Redesigning a minibinder for a Bacillota N-acetyltransferase

The target is an N-acetyltransferase from Bacillota, or possibly one domain of it. Its binding site spans helices and loops, mixing acidic patches with exposed aromatic and aliphatic side chains.

Target sequence: MEILKIREHRELAERAAKWFHAKWSIPVEAYQESIAACLRGDKVIPQWYVALEQDEIIGGLGVIENDFHDRPDLTPNVCAVYVEKAWRCQGIAGALLRTVCEDMRQFEIKTLYLLTDHTNFYERYGWEFLCLVQGDGETEPARMYERSTNSI

The starting design, an 85-residue minibinder: QDEEEELDDLMQRLWRMLKKLSKTDPKAYEKLLRLFRRLVRLIRRQEEGGFGDDDDDFGPSEASKAELQKAMAETKKILNELESR

In silico complex, binder last:
């Protein structure tokens, strides 16, 4: 299993866009636009990462400026965290999250934020509950987590 | 499944309308963006149920499915009106 940064692997861009679309139903064009911005490299964010096994994408996540919430000061956001069911419980999600933290630390980004409905998952990877935020169009507030990039 | 294809088509129509409206009608844009974000969050709740928990893979609750279908119907109604103009 190998974790790859899409910014360094332009050949995976289209496959990654289609894979994230298949998992999250956000239109493929939205992922293509974000990945194109990633590949241009004129800003640290966005970034996209995939885990490969036997030339298949089996997991991935992204880092974007805002994951559709009302706190633009809580940035950047880790989003789209997914591991294929057959590959779960093998530490792949943890490896992806650790890779992001190490990468963002190299860019001197000290804190990452993550919006999720989970309450007992991201804590095992060093994330802490921070506050509730309002997602646009939602009837209930969503949970925001934070993590320092200085932690291993 | 036909429901997944229907959702994908709806999200595609919605995205393209949002890009059009961002230049031409800020009020309609904001309304449709809120619907888009709600659909994204409802989809995520269903997909996160399949991601982080290995001991039970029953899929989303009936209430969550009903909420998604309601949001889809509301979005279709608004898109049909906007596209007919």
């Amino acid at each position: 299993m190998e974790i790859l940064k899409i910014r360094e692997h332009r050949e995976l861009a289209e496959r990654a866009a289609k894979w994230f679309h298949a998992k999250w139903s956000i239109p493929v064009e939205a992922y293509q636009e974000s990945i194109a911005a990633c590949l241009r490299g004129d800003k640290v964010i966005p970034q996209w990462y995939v885990a490969l096994e036997q030339d298949e994408i089996i997991g991935g996540l992204g880092v974007i400026e805002n994951d559709f919430h009302d706190r633009p000061d809580l940035t950047p956001n880790v989003c789209a965290v997914y591991v294929e069911k057959a590959w779960r419980c093998q530490g792949i999600a943890g490896a992806l999250l650790r890779t992001v933290c190490e990468d963002m630390r190299q860019f001197e980004i000290k804190t990452l934020y993550l919006l999720t409905d989970h309450t007992n998952f991201y804590e095992r990877y060093g994330w802490e509950f921070l506050c509730l935020v309002q997602g646009d169009g939602e009837t209930e507030p969503a949970r925001m987590y934070e993590r320092s990039t200085n932690s291993i | 499944q036909d429901e997944e294809e229907e959702l994908d088509d709806l999200m595609q129509r919605l995205w393209r309308m949002l890009k059009k409206l961002s230049k031409t009608d800020p009020k309609a844009y904001e309304k449709l963006l809120r619907l888009f974000r709600r659909l994204v969050r409802l989809i995520r709740r269903q997909e996160e149920g399949g991601f982080g928990d290995d001991d039970d893979d029953f899929g989303p609750s009936e209430a969550s499915k009903a909420e998604l279908q309601k949001a889809m119907a509301e979005t279709k109604k608004i898109l049909n009106e906007l596209e007919s103009r």

Every structure and outcome here is computed, and none comes from a measurement.

At the start, the binder's first helix rests M11 and W15 against target P27. Its second helix offers arginines to acidic groups: R41 to target D117 and E138, R44 to target D67, and R45 to target D117. A long loop follows, placing binder F51 in a hydrophobic patch around target V81, V83 and F121. All mutations are in the binder, and each mutant is built from and compared with the best design so far, the incumbent.

G50P+F51G+D57E ranks about level with the starting design, which stays. Losing the phenylalanine largely vacates the hydrophobic patch, but the proline moves onto target V81 and F121 and forms backbone hydrogen bonds with target Y82 and V83. Gain and loss may cancel. Binder position 57 makes no lasting contact.

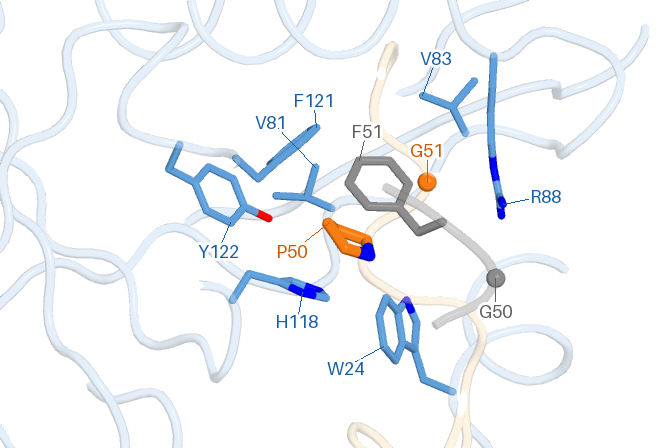
G50P and F51G, with old side chains gray and new ones orange, near target V81, V83 and F121 in blue. In every panel, a dashed line is a polar contact in that particular model; the discussion ignores those that don't recur across predictions.

D54F is predicted to bind better and becomes the incumbent. The loop aspartate only grazed target C89, whereas phenylalanine lies against target R124 and Y125. An aromatic ring suits both the flat guanidinium group and the tyrosine, which probably explains the gain.

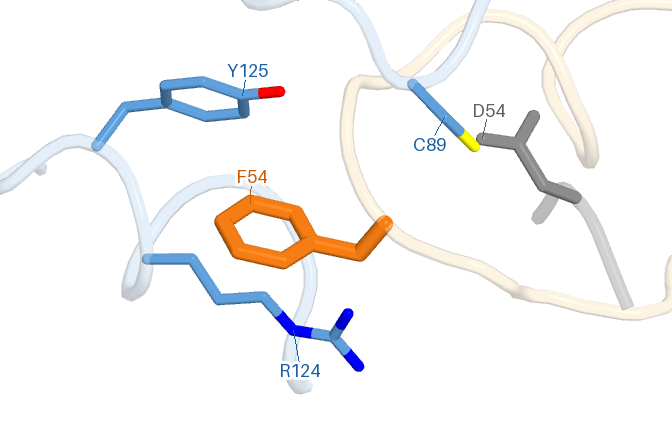
D54F near target C89, R124 and Y125, with the old binder laid onto the new pose.

With R41I+D53W+F58A, predicted affinity falls sharply. Isoleucine cannot keep the salt bridges of binder R41. Binder D53 had hydrogen-bonded to the backbone of target G91 through G94, at the start of a helix, a natural home for a carboxylate. Tryptophan instead occupies the hydrophobic patch, and the binder shifts. Either loss could be costly, while binder F58 had little contact to lose.

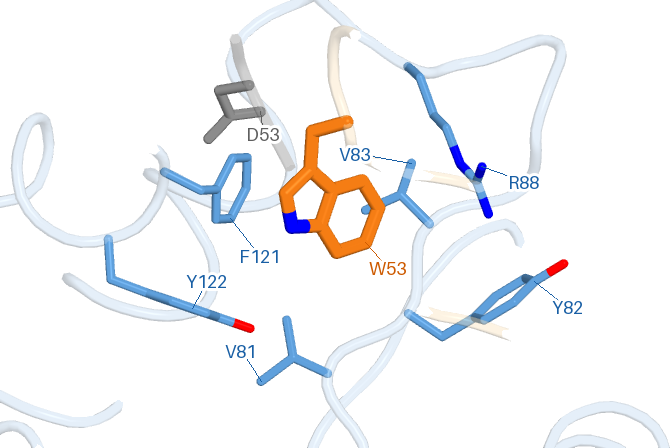
D53W near target V81, V83 and F121, with the old binder laid onto the new pose.

D8A+G50P+K70E leaves predicted affinity essentially unchanged. Alanine loosens the first helix's contact with target H21, and proline trades a hydrogen bond to target R88 for contact with target F121. Binder position 70, in the third helix, is off the interface.

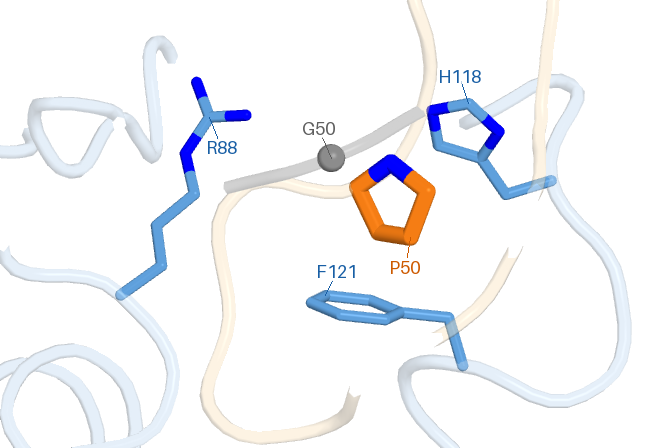
G50P near target R88, H118 and F121.

R44H is strongly disfavored by the calculation. Histidine still leans on target W24, but the salt bridge to target D67 disappears. Shorter and mostly uncharged, it appears to do only one of the arginine's jobs.

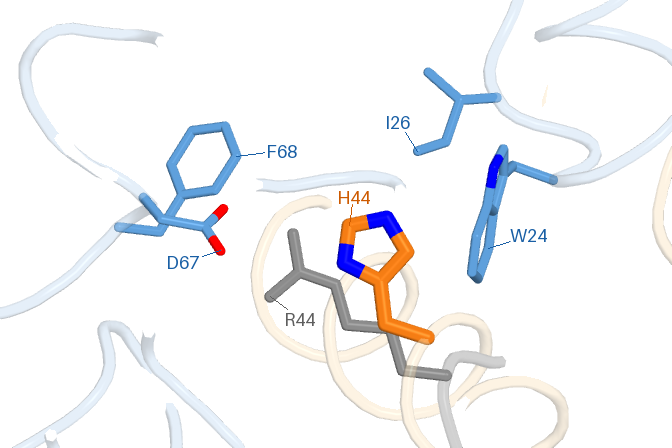
R44H near target W24, I26, D67 and F68.

D57Q ranks alongside the incumbent. Neither side chain holds a contact with the target, so this loop charge seems dispensable.

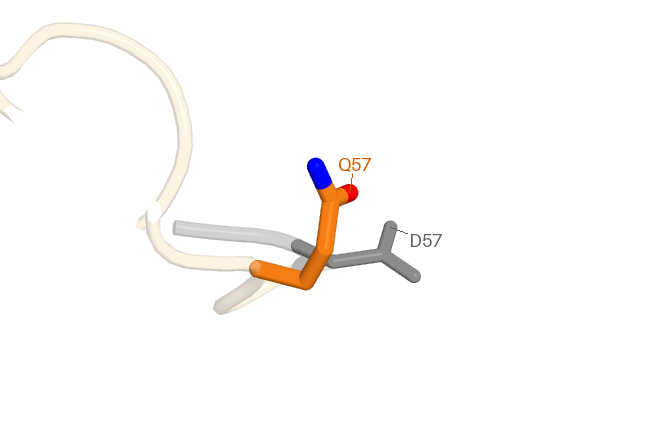
D57Q, with no target residue close enough to draw.

Predicted affinity decreases with S64V. Neither residue at this third-helix position steadily touches the target. Some contacts rearrange elsewhere, including loss of the hydrogen bond from binder R41 to target E140, but nothing at the mutated site explains the result.

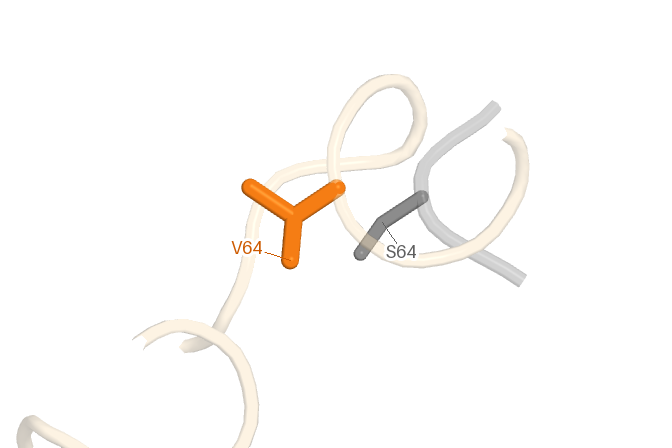
S64V, with no target residue close enough to draw.

G50P+F51G+P60T ranks higher and is carried forward. Proline again takes over the hydrophobic patch from phenylalanine and forms a backbone hydrogen bond with target V83. Binder position 60 has no steady contact before or after. The same pair was neutral alongside D57E, so the difference may lie in the accompanying mutation or in the presence of binder F54.

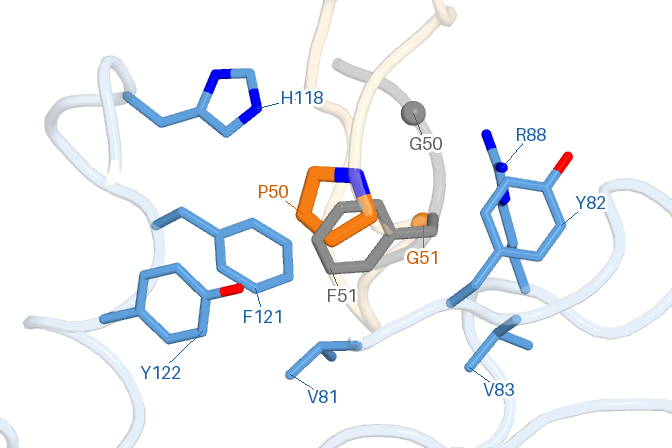
G50P and F51G near target V81, V83, H118 and F121.

R45H+P50E+G52K is predicted to bind far worse. Histidine replaces salt bridges to target D117 and E140 with a hydrogen bond and packing at D117. Glutamate, a poor match for nonpolar surface, abandons the proline's patch. Lysine reaches target F121 but loses the glycine's backbone hydrogen bond to target C89. The binder repositions, and any of these changes may contribute.

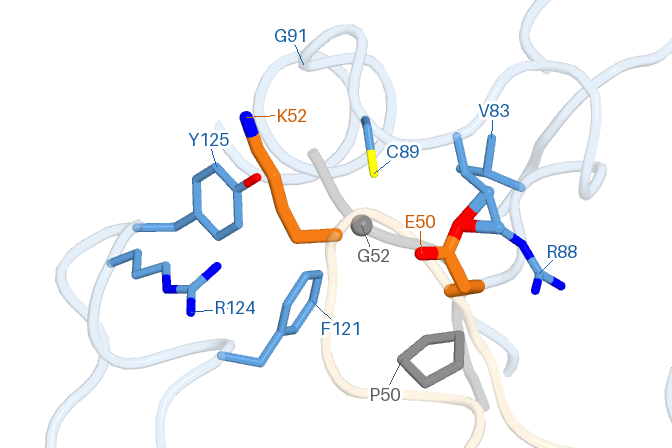
P50E and G52K near target V83, R88, C89 and F121.

The calculation is indifferent to R34T+R37S+E47Q. On the second helix, threonine contacts target G137 in place of D136, and serine stays against target F68 but gives up hydrogen bonds to the backbone of target F68 and H69. Glutamine adds one to the backbone of target K23, perhaps compensating.

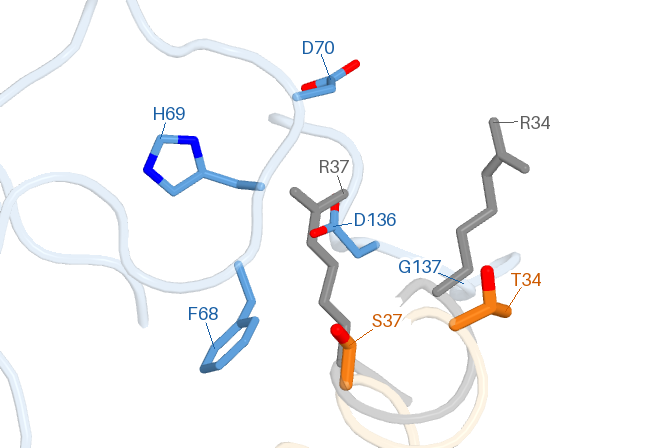
R34T and R37S near target F68, H69, D136 and G137.

R38L+R45T+F54M ranks far lower. Replacing the arginines removes their salt bridges to target E138, D117 and E140, while methionine keeps contact with target R124 but not Y125. Both lost charge pairing and lost aromatic packing are plausible causes.

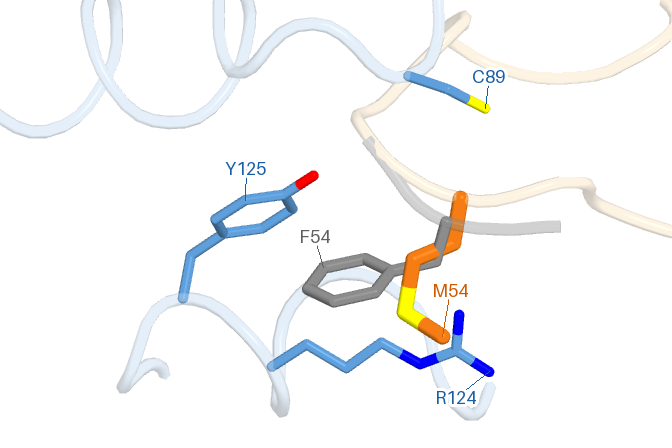
F54M near target C89, R124 and Y125.

Tried on the present incumbent, R44H again lowers predicted affinity. Contact with target W24 survives and the bridge to target D67 does not, reinforcing the inference that this charge pair matters.

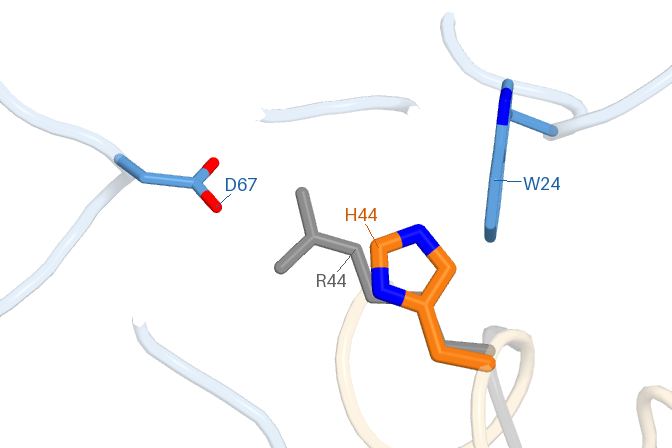
R44H near target W24 and D67.

L7I+G49K+F54V is disfavored. Binder positions 7 and 49 make at most glancing contact either way. Valine touches target F121 instead of R124 and Y125, so the missing ring is a likely cause, though this mutant does not isolate it.

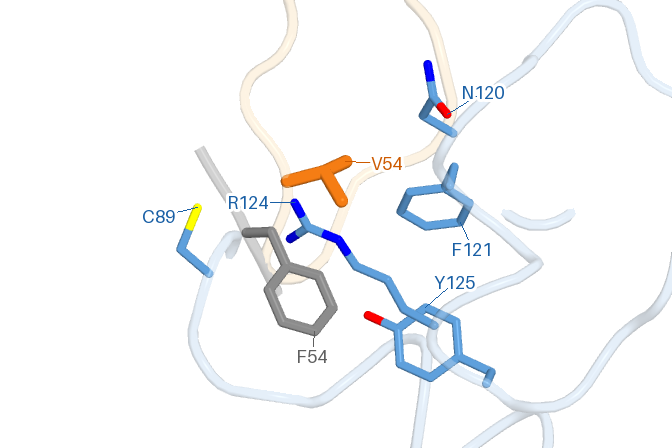
F54V near target F121, R124 and Y125.

For R34V+R41N+E48A, predicted affinity decreases steeply. Binder R41 had paired with target D117 and E138 and hydrogen-bonded to the backbone of target E140 and P141; the short, neutral asparagine merely brushes E138. Valine also lets go of target D136, and alanine loses a salt bridge to target K85, so the cost may be shared.

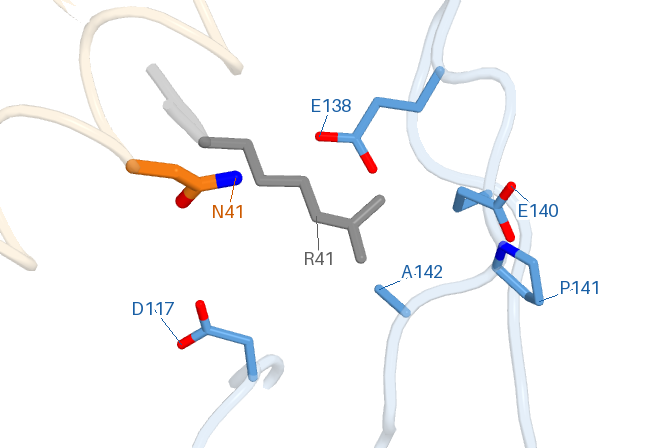
R41N near target D117, E138, E140 and P141.

Predicted affinity rises with D2K+V40I+E47K, the new incumbent. The larger isoleucine keeps the second helix's contact with target I26 and also reaches target F68. Lysine stays against target W24 and adds a hydrogen bond to the backbone of target K23. Binder position 2 is off the interface. Fuller packing, the new bond or more positive charge near an acidic site could each help.

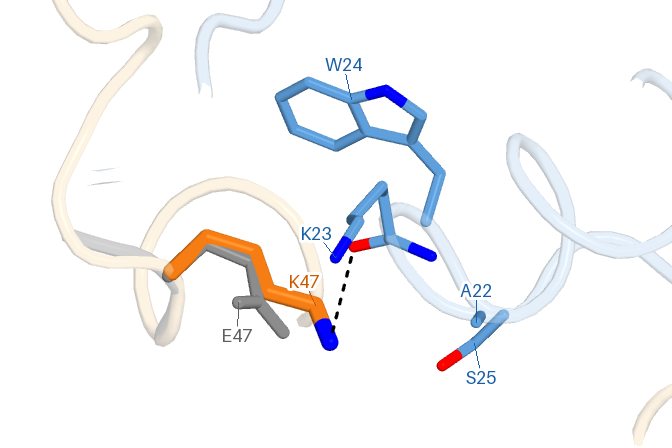
E47K near target K23, W24 and S25.

R44H+G52E+D57Q ranks much lower. The bridge to target D67 is lost again, glutamate loses the glycine's backbone bond to target C89, and the binder moves. D57Q was neutral alone, which points to the other mutations. Both replacements of binder G52 accompany a shifted pose, so the loop may need glycine's small size or flexibility.

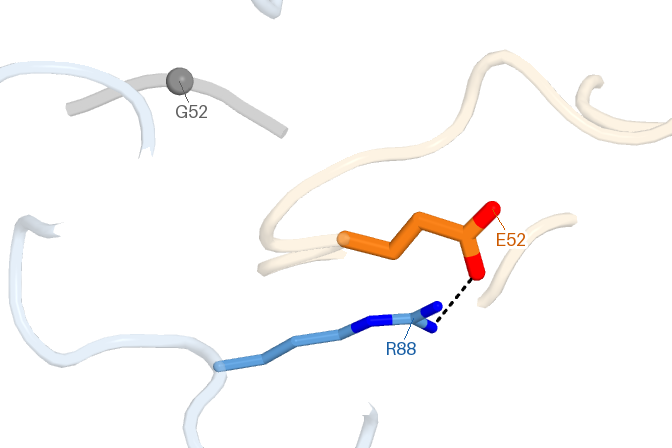
G52E near target R88, with the old binder laid onto the new pose.

The best design overall carries D2K+V40I+E47K+G50P+F51G+D54F+P60T. It is predicted to bind far better than the start, and its interface is modelled with confidence.

Final sequence: QKEEEELDDLMQRLWRMLKKLSKTDPKAYEKLLRLFRRLIRLIRRQKEGPGGDFDDDFGTSEASKAELQKAMAETKKILNELESR

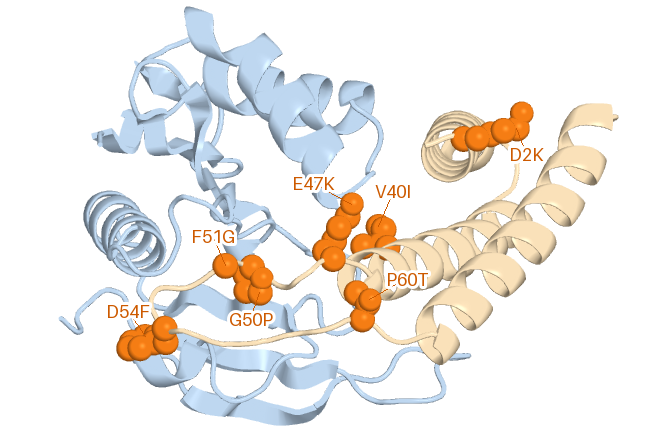
The final complex, with the target pale blue, the binder pale orange and side chains that differ from the start as orange spheres.

Against this target, the predictions favor a helix that presents long, positive side chains to the acidic loops: binder R41 and R45 toward target D117, E138 and E140, and binder R44 toward target D67. The evidence is cleanest for R44, which is tested alone. Nonpolar contacts accompany these pairs, with binder M11 and W15 on target P27 and binder I40 on target I26 and F68.

In the binder's loop, the predictions favor an aromatic ring at 54 against target R124 and Y125, and a nonpolar residue at 50 or 51 on the patch around target V81 and F121. They also support keeping binder G52 and D53 for their hydrogen bonds to the target's backbone, and possibly a hydrogen-bond donor at 47. Binder position 57 tolerates polar substitutions. The changes to avoid, as computed and often seen only in combination, are shorter neutral residues at 41, 44 or 45, glutamate at 50, bulky replacements at 52 or 53, loss of the ring at 54, and valine at 64.